The target was UDP-4-amino-4,6-dideoxy-N-acetyl-beta-L-altrosamine N-acetyltransferase from Bacillaceae.

Target sequence: MIQIEDFKLSNLEQKDLNLILAWRNSDRIRSVMNSDETITIEQHTNWFHSLKDDKTKIANLCLYKNKPIGFIQFTNLNKLHRTCEWGFYIGEKTAPRGSGTVLGILALDYLYNELNMRKVSAYVLGFNLISLNYHKKLGFIEEGRLEKQILKNNQFEDLIIFGLFKERWQQYCAFLKKEVIKDFE

Starting minibinder: MKELMETAAEFGAQLAAAIDKVLAKGGEMTTDDRRDIQFYAFMHRRVARRVARRLQGLPDNDDDDGDY

This is the structural model for those sequences.
């Protein structure tokens, strides 16, 4: 049985870059990203260094029992509107079942309670049914659909726009946290 | 299994309560009412499907655990 307490978000450090790059460039993860292209080490390193001076982005690792298993990024942080966007993945295939849900719980609690955000947005490729249902499970509501917006694998794919308000998360999170515990009994 | 069935009952009760709230207002539905009904219906259907699969001896996969 996994425990939510065994997971945590941690600051991204230089030593983590090769692991994250390998995750991002894996076929499993890349197949659901907007871009079809692999990321070069130079692009990845430049991105990492840019985080230091960019107050609109925060990137974290998700750890399970102190071992890196996933990545979460908050972007377009806006302190005036108290809005941001998020994107994540579970990089380790050996991560326990429920890890993606726990990462989402930790990330939502963090962005609402520590970053003082009011609303988070997410953008999901329309064929990514797992991610669509994942966001609905966390309480996200579809706010729009951009038809045939993204060129992916020689097809123009829909891009789904989700939103979730802090108050809706506060209403729903107890049920989701309880479900995660019961899934593994 | 017991805990999963209890979770299904909880979401079902929340769905029923959300519907009753709308009916008490003569069927007038706010955006918040719609979102509650959508969420609890989705979660109830999801957990009920998992109960049914376990009773049939089929894999009880969390298809929406989210890897990305």
């Amino acid at each position: 049985m996994i425990q939510i307490e065994d997971f945590k978000l941690s600051n991204l450090e230089q030593k983590d870059l090769n692991l994250i790059l390998a995750w991002r460039n894996s076929d499993r993860i890349r197949s659901v990203m907007n871009s079809d292209e692999t990321i070069t080490i130079e692009q990845h390193t430049n991105w990492f260094h840019s985080l230091k001076d960019d107050k609109t982005k925060i990137a974290n690792l998700c750890l399970y029992k102190n071992k890196p298993i996933g990545f979460i990024q908050f972007t377009n942080l806006n302190k005036l509107h108290r809005t941001c966007e998020w994107g994540f993945y579970i990089g380790e295939k050996t991560a326990p079942r429920g890890s993606g849900t726990v990462l989402g719980i930790l990330a939502l609690d963090y962005l609402y309670n520590e970053l003082n955000m009011r609303k988070v947005s997410a953008y999901v490729l329309g064929f990514n049914l797992i991610s669509l249902n994942y966001h609905k499970k966390l309480g996200f509501i579809e706010e729009g659909r951009l038809e045939k917006q993204i060129l992916k694998n020689n097809q123009f794919e829909d891009l789904i726009i989700f939103g979730l308000f802090k108050e809706r998360w506060q209403q729903y999170c107890a049920f989701l946290k309880k479900e995660v515990i019961k899934d593994f009994e | 299994m017991k805990e999963l069935m209890e979770t299904a009952a909880e979401f079902g009760a929340q769905l029923a309560a959300a519907i009753d709230k709308v009916l008490a207002k003569g069927g007038e539905m706010t955006t918040d009412d719609r979102r509650d009904i959508q969420f609890y219906a989705f979660m109830h259907r999801r957990v009920a499907r998992r109960v049914a699969r376990r009773l049939q001896g089929l894999p009880d996969n969390d298809d929406d655990d989210g890897d990305y």

All structures and effects on binding described here were computed, not measured.

The first candidate changed binder Gln38 to Val and Phe39 to Leu, both in helix 2. Gln38 had grazed target Ile141, and Phe39 had rested against target Gly139 and Tyr172. The pair was expected to reduce affinity. No reliable pose emerged, so there were no contacts to explain the loss.

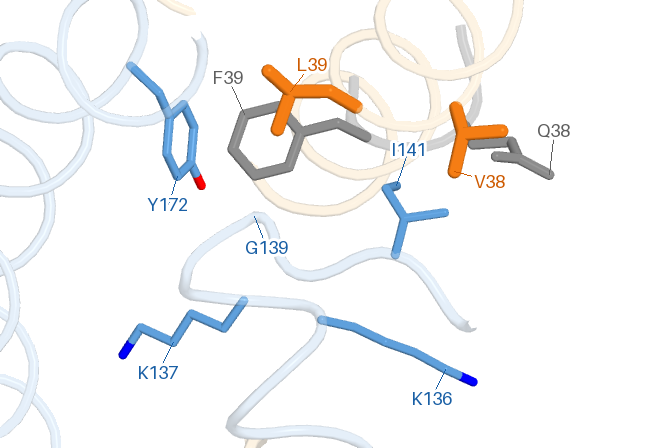
Binder Gln38 to Val and Phe39 to Leu, with old side chains in gray, new ones in orange, and target residues including Gly139, Ile141 and Tyr172 in blue. Only one of the repeated predictions is pictured each time, with dashes for its possible hydrogen bonds; the discussion ignores those that don't recur across predictions.

Again from the start, binder Glu3 to Arg replaced a helix 1 residue lying against target Lys182, and Arg46 to Tyr replaced a helix 2 residue that touched target Lys137 and paired with Glu179. Predicted affinity hardly moved. Arg3 formed salt bridges to target Glu179 and Asp183, while Tyr46 kept only the Lys137 contact, so the charge pairing gained may have offset that lost.

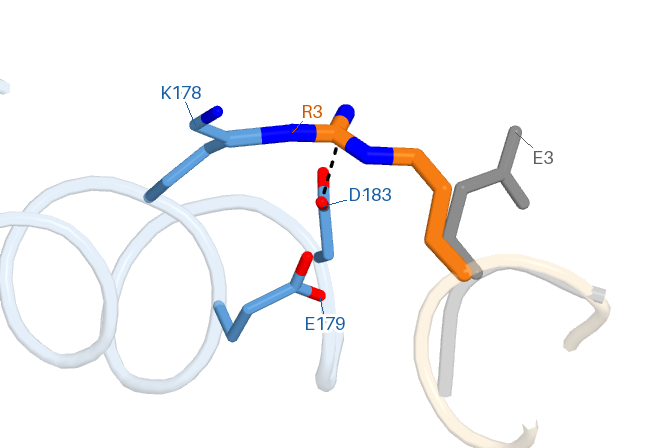
Binder Glu3 to Arg near target Lys178, Glu179 and Asp183, with the old binder superposed on the new pose.

Binder Gln38 to Val, beside target Ile141, returned with Arg50 to His, which removed helix 2 salt bridges to target Glu179 and Asp183. Affinity was expected to stay much the same. In a shifted pose, Val38 settled against Ile141 and His50 hydrogen-bonded to Glu179, perhaps making up for the arginine.

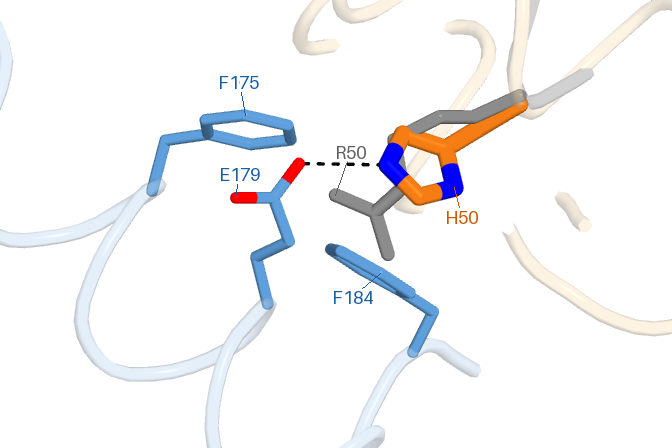
Binder Arg50 to His near target Phe175, Glu179 and Phe184, with the old binder superposed on the new pose.

The next candidate combined binder Glu6 to Tyr with Asp36 to Ser. Glu6, in helix 1, had paired with target Lys182; Asp36, in helix 2, had paired with target Arg168 and hydrogen-bonded to Gln171 and Tyr172. No real change in affinity was predicted. Tyr6 found no lasting partner, but Ser36 hydrogen-bonded to Arg168 and helix 1 gained contacts elsewhere, suggesting that neither acid was essential.

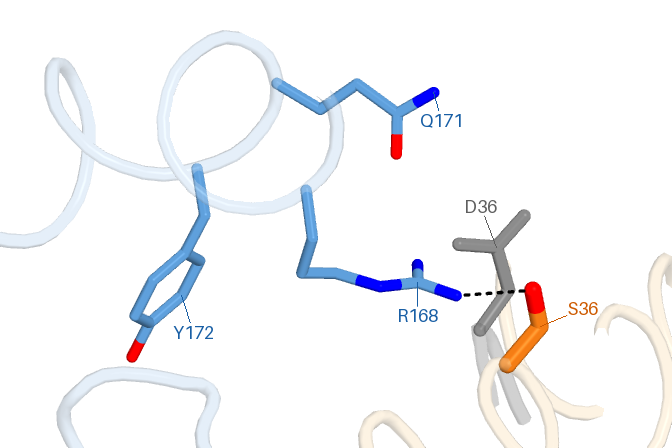
Binder Asp36 to Ser beside target Arg168, Gln171 and Tyr172.

Binder Asp36 to Ala removed the same polar contacts, while Gly66 to Asp altered a tail residue that had brushed target Phe88, Ile130 and Tyr134, among others. This was expected to reduce affinity, and the binder could not be placed with confidence. A charged side chain may have suited those hydrophobic neighbours poorly, though the edits were not separated.

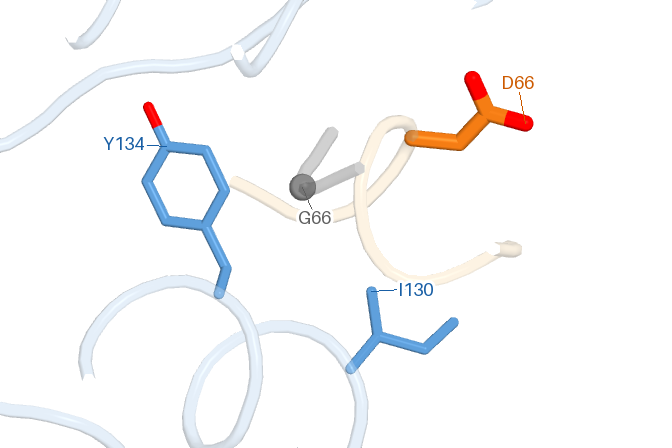
Binder Gly66 to Asp near target Ile130 and Tyr134, with the variant superposed on the earlier pose.

Binder Phe42 to Ser and Arg46 to Ala shortened neighbouring side chains on helix 2. Phe42 had lain across target Asn133, Lys136 and Lys137, and Arg46 had reached target Lys137 and Glu179. Reduced affinity was predicted, with no dependable pose. Since position 46 had tolerated tyrosine, losing the Phe42 ring, or bulk at both sites, seemed a likelier cause than losing the charge.

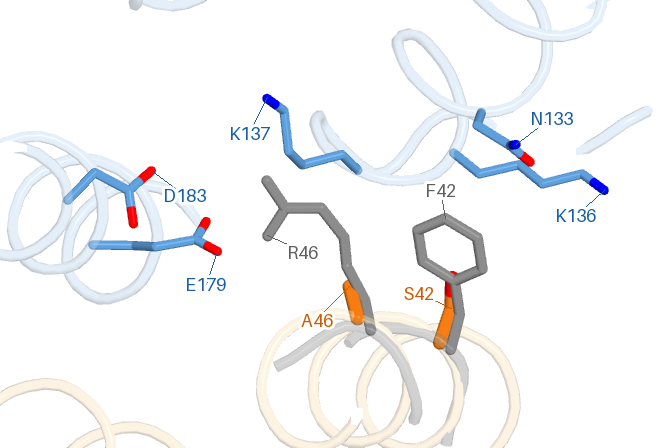
Binder Phe42 to Ser and Arg46 to Ala, superposed on the earlier pose, near target Asn133, Lys136, Lys137 and Glu179.

Binder Asp36 to Ile, opposite target Arg168, came with Asp65 to Gln in the tail, where the aspartate had hydrogen-bonded to the backbone of target Gly98, Gly100 and Thr101. The candidate was expected to reduce affinity and gave no trustworthy pose. The longer glutamine may have fitted poorly, or the branched isoleucine may have unsettled helix 2.

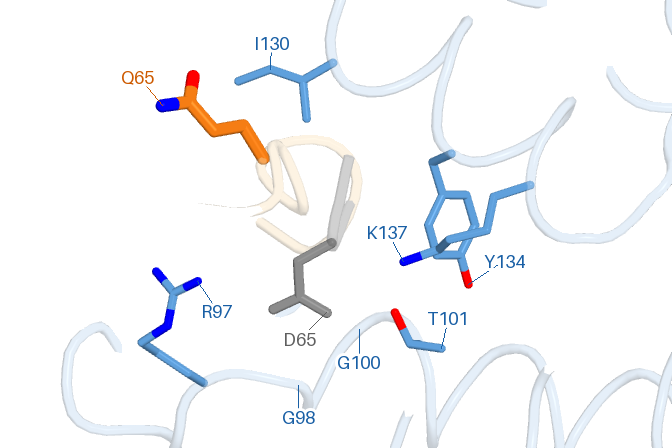
Binder Asp65 to Gln, superposed on the earlier pose, near target Gly98, Gly100 and Thr101.

Still on the starting design came binder Phe11 to Tyr and Arg35 to His. Phe11, in helix 1, had touched target Phe175, and Arg35, in helix 2, had lain against target Ile141 and Arg168. Together they were expected to enhance affinity greatly, and this became the best design so far. Both kept their packing, while Tyr11 added hydrogen bonds to target Glu179 and the Phe175 backbone, and His35 hydrogen-bonded to Arg168. Those bonds, and removing a positive charge beside Arg168, plausibly helped, but neither edit could be credited alone.

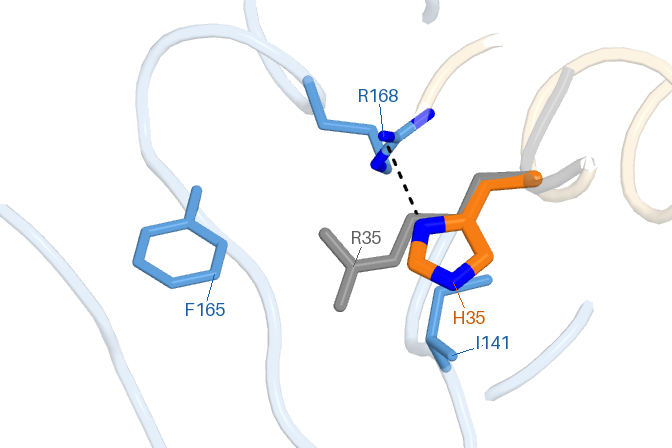
Binder Arg35 to His beside target Ile141, Phe165 and Arg168.

On that design, binder Glu10 to Gln changed a helix 1 residue touching target Phe175, and Phe42 to Arg replaced the ring over target Asn133, Lys136 and Lys137. The expected effect was reduced affinity. Gln10 only skimmed the surface, and Arg42 hydrogen-bonded to Asn133 but left Lys137. A cation was probably a poor substitute for a ring among lysines, although binder Tyr11 also lost its bond to the target backbone.

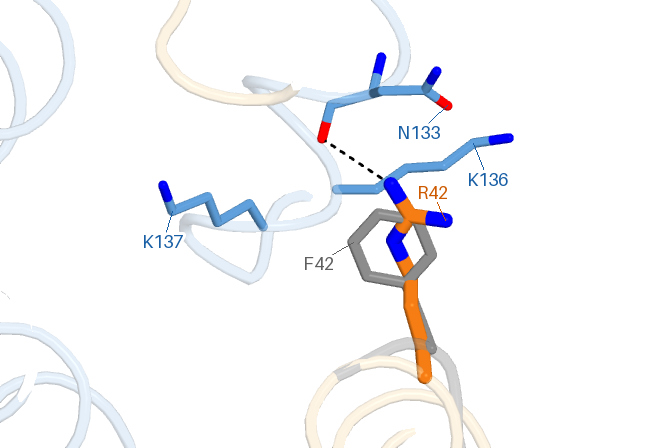
Binder Phe42 to Arg beside target Asn133, Lys136 and Lys137.

Binder Asp36 to Gly and Tyr40 to Ser trimmed helix 2, removing the acid paired with target Arg168 and a ring that met target Tyr172 and Phe175. Affinity was predicted to hold about level. Both new residues scarcely reached Tyr172, but binder Gln14 now packed against it and binder Glu10 paired with target Lys182, possibly compensating.

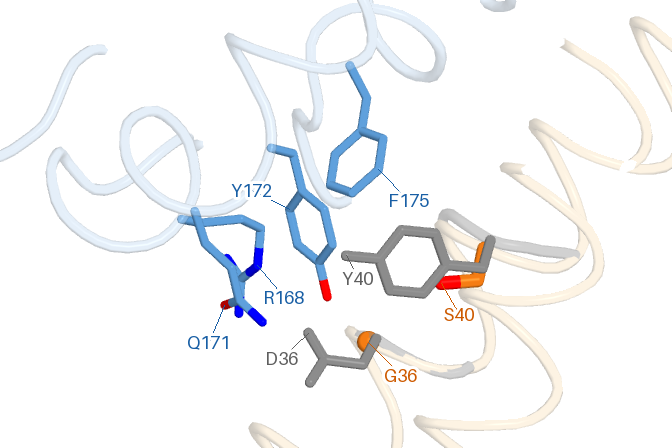
Binder Asp36 to Gly and Tyr40 to Ser near target Arg168, Gln171, Tyr172 and Phe175.

Next came binder Phe39 to Tyr, against target Gly139 and Tyr172, and Met43 to Tyr, a helical turn along against target Lys137. These were expected to reduce affinity sharply. No convincing pose was found; one possibility was that the larger side chains lacked room where helix 2 approached the target backbone.

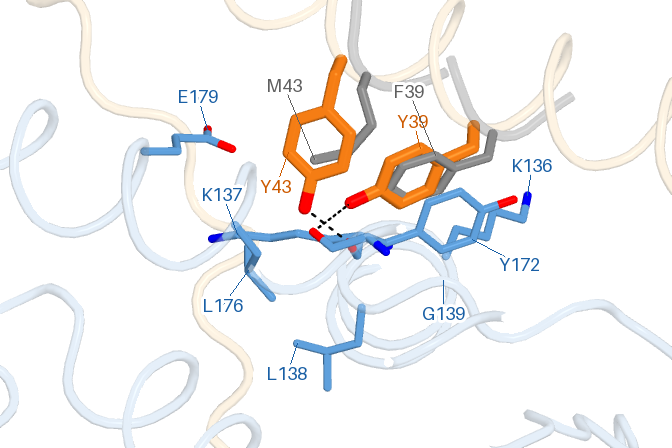
Binder Phe39 to Tyr and Met43 to Tyr near target Lys137, Gly139, Tyr172 and Leu176.

Binder Phe39 to Leu revisited the same site, now with Asn61 to Leu, which replaced a tail residue hydrogen-bonded to target Arg97. Predicted affinity was essentially unchanged. Leu39 kept target Tyr172 but lost Gly139, and as Leu61 drew away from Arg97, binder Asp62 and Asp65 engaged it. Leucine apparently sufficed at position 39 in this setting, despite the first candidate's result.

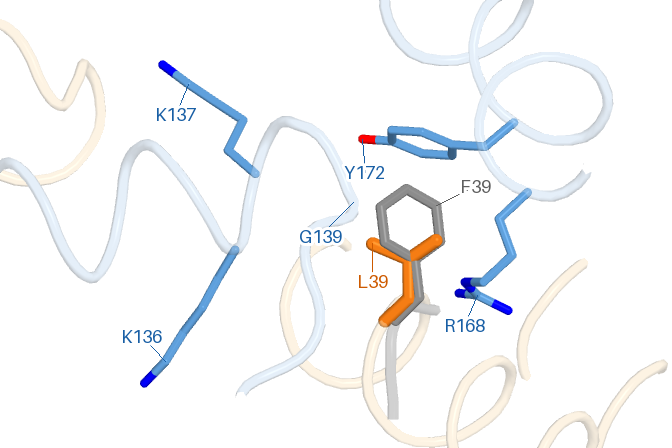
Binder Phe39 to Leu near target Gly139, Arg168 and Tyr172.

Binder Asp36 to Glu lengthened the acid facing target Arg168, Gln171 and Tyr172, while Phe39 to Ala removed the ring over target Gly139. A large reduction in affinity was expected. Glu36 held only Gln171, Ala39 touched only Tyr172, and binder His35 came away from Arg168. Since position 36 had accepted even glycine, lost bulk at 39 seemed the likelier cause.

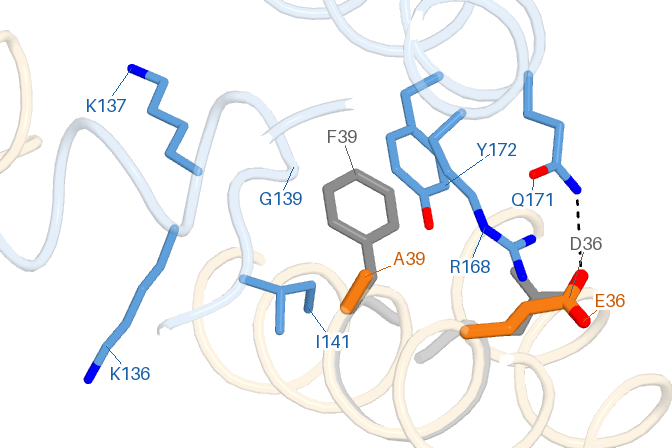
Binder Asp36 to Glu and Phe39 to Ala near target Gly139, Arg168, Gln171 and Tyr172.

Binder Tyr40 to Phe took the hydroxyl off the ring against target Tyr172 and Phe175, and Asp65 to Thr replaced the tail acid bonded to target Gly98 and Thr101. This candidate was expected to enhance affinity and became the best design so far. Phe40 kept the same packing, Thr65 merely brushed target Ile130, and the backbone of binder Asp60 bonded to target Arg97. The contacts did not readily explain the gain, but they suggested that Asp65 was dispensable.

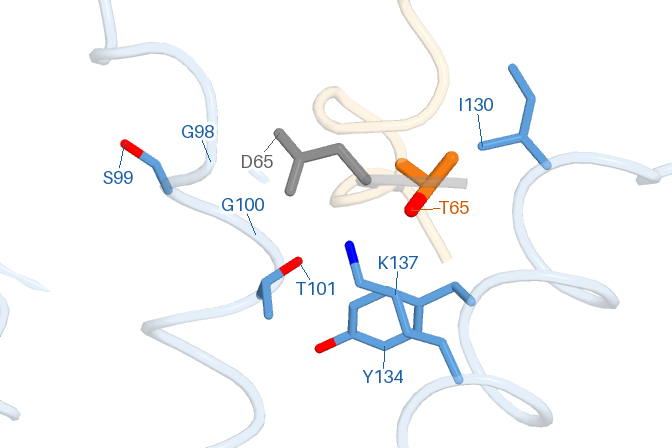
Binder Asp65 to Thr near target Gly98, Thr101 and Ile130.

From there, binder Asp36 to Leu removed hydrogen bonds to target Gln171 and Tyr172, and Tyr68 to Leu replaced the terminal ring lying on target Met33, Phe88 and Tyr89. Little difference in affinity was predicted. The pose shifted and both leucines made only glancing contact; new tail packing against target Asn133 and Lys137 may have balanced the losses.

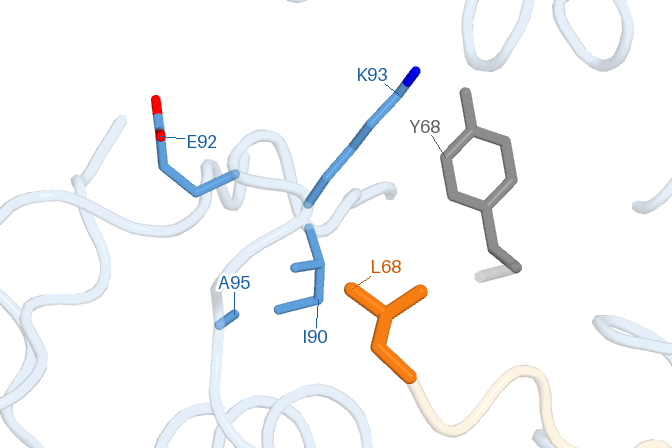
Binder Tyr68 to Leu near target Ile90, Glu92, Lys93 and Ala95, with the old binder superposed on the new pose.

Binder Thr7 to Gln altered a helix 1 contact with target Glu179, and Phe42 to Lys replaced the ring on target Asn133, Lys136 and Lys137. The pair was expected to reduce affinity markedly, and the binding mode became uncertain. Repulsion among lysines was plausible, and serine and arginine at 42 had also accompanied losses, though always with a second edit.

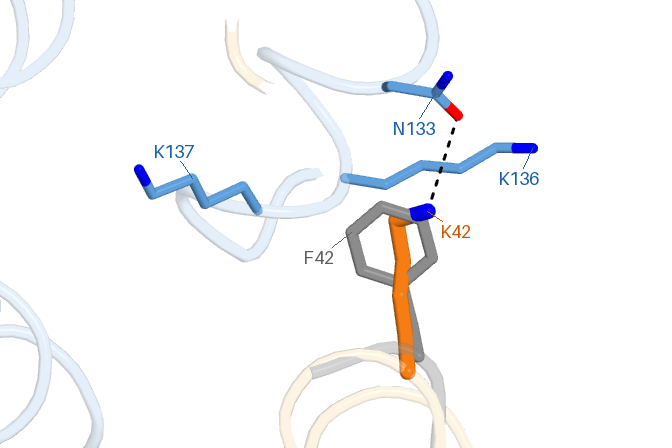
Binder Phe42 to Lys beside target Asn133, Lys136 and Lys137.

Another candidate changed binder Glu3 to Lys and Met43 to Asn, which had leaned on target Lys182 and Lys137 respectively. Enhanced affinity was expected, making this the best design so far. Lys3 added a salt bridge to target Glu185, Asn43 hydrogen-bonded to the Lys137 backbone, and binder Phe39 reached target Leu176. The new charge pair, a closer seating of helix 2, or both could have been responsible.

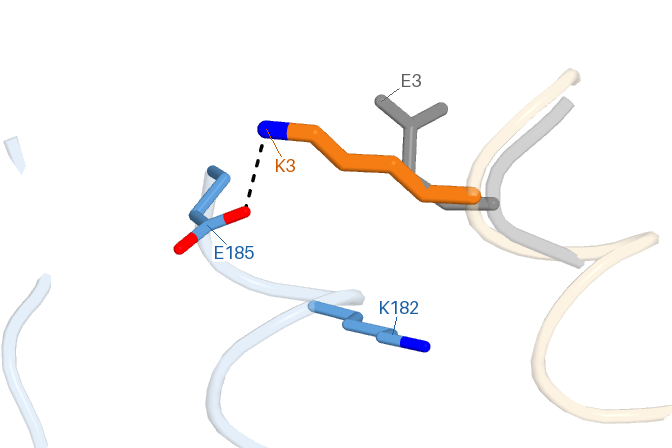
Binder Glu3 to Lys beside target Lys182 and Glu185.

On that background came binder Asp67 to Asn and Tyr68 to Asn at the tip of the tail. Asp67 had by then no stable partner, and Tyr68 rested on target Phe88 and Ile130. The edits were expected to enhance affinity and were kept. Asn67 lay against target Tyr89 and hydrogen-bonded to the Ile90 backbone and, through its own backbone, to target Asn128. Asn68 bonded to the Phe88 backbone. Small neutral amides probably suited this target strand because they can both donate and accept hydrogen bonds.

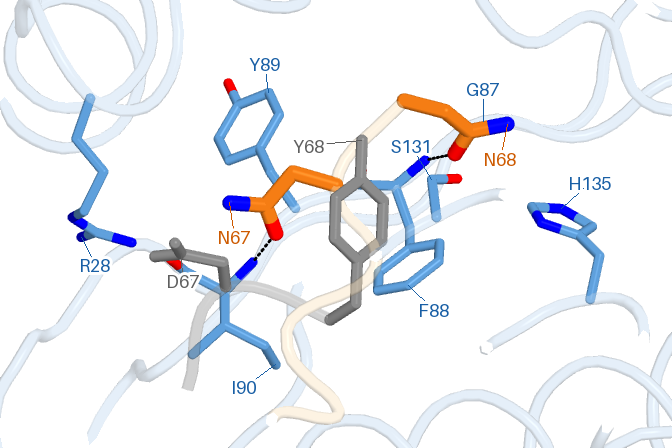
Binder Asp67 to Asn and Tyr68 to Asn near target Phe88, Tyr89 and Ile90, with the old binder superposed on the new pose.

That candidate was the best overall. It carried binder Glu3 to Lys, Phe11 to Tyr, Arg35 to His, Tyr40 to Phe, Met43 to Asn, Asp65 to Thr, Asp67 to Asn and Tyr68 to Asn, which together were expected to enhance affinity greatly over the start, with a confidently modelled interface.

Final sequence: MKKLMETAAEYGAQLAAAIDKVLAKGGEMTTDDRHDIQFFAFNHRRVARRVARRLQGLPDNDDDTGNN

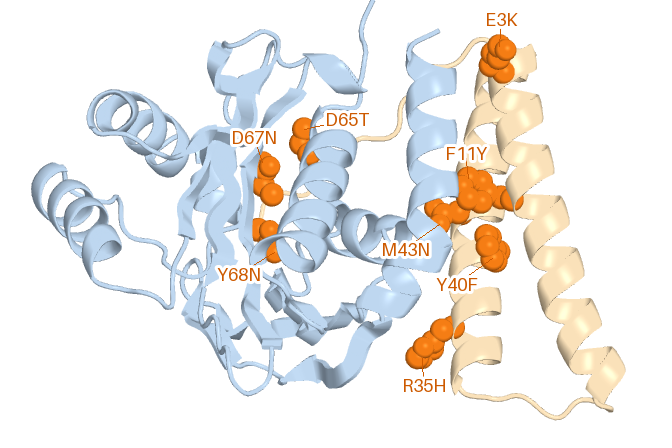
The whole final complex, with the target in pale blue, the binder in pale orange and the side chains that differ from the start as orange spheres.

Against this target, the predictions favored a hydrophobic centre on binder helix 2: Phe42 across target Asn133, Lys136 and Lys137, and Phe39 against target Gly139, Tyr172 and Leu176, with leucine a passable substitute at 39 in one setting. Nearby, binder Tyr11 and Phe40 covered target Phe175, although the ring at 40 was not essential.

Around that centre, they favored neutral hydrogen-bonding side chains: binder Tyr11 toward target Glu179, His35 toward target Arg168, Asn43 toward the backbone of target Lys137, and Asn67 and Asn68 along the target's Phe88 to Ile90 strand. Positive binder residues at 3, 46 and 50 complemented the acids near the target's C terminus, but individual salt bridges were often replaceable, and binder position 36 accepted several quite different residues.

The predictions disfavored small or positive residues at binder position 42, alanine at 39, tyrosines at 39 and 43 together, glutamine at 65 and aspartate at 66. Because every candidate carried two edits, each of these single-position preferences remained an inference.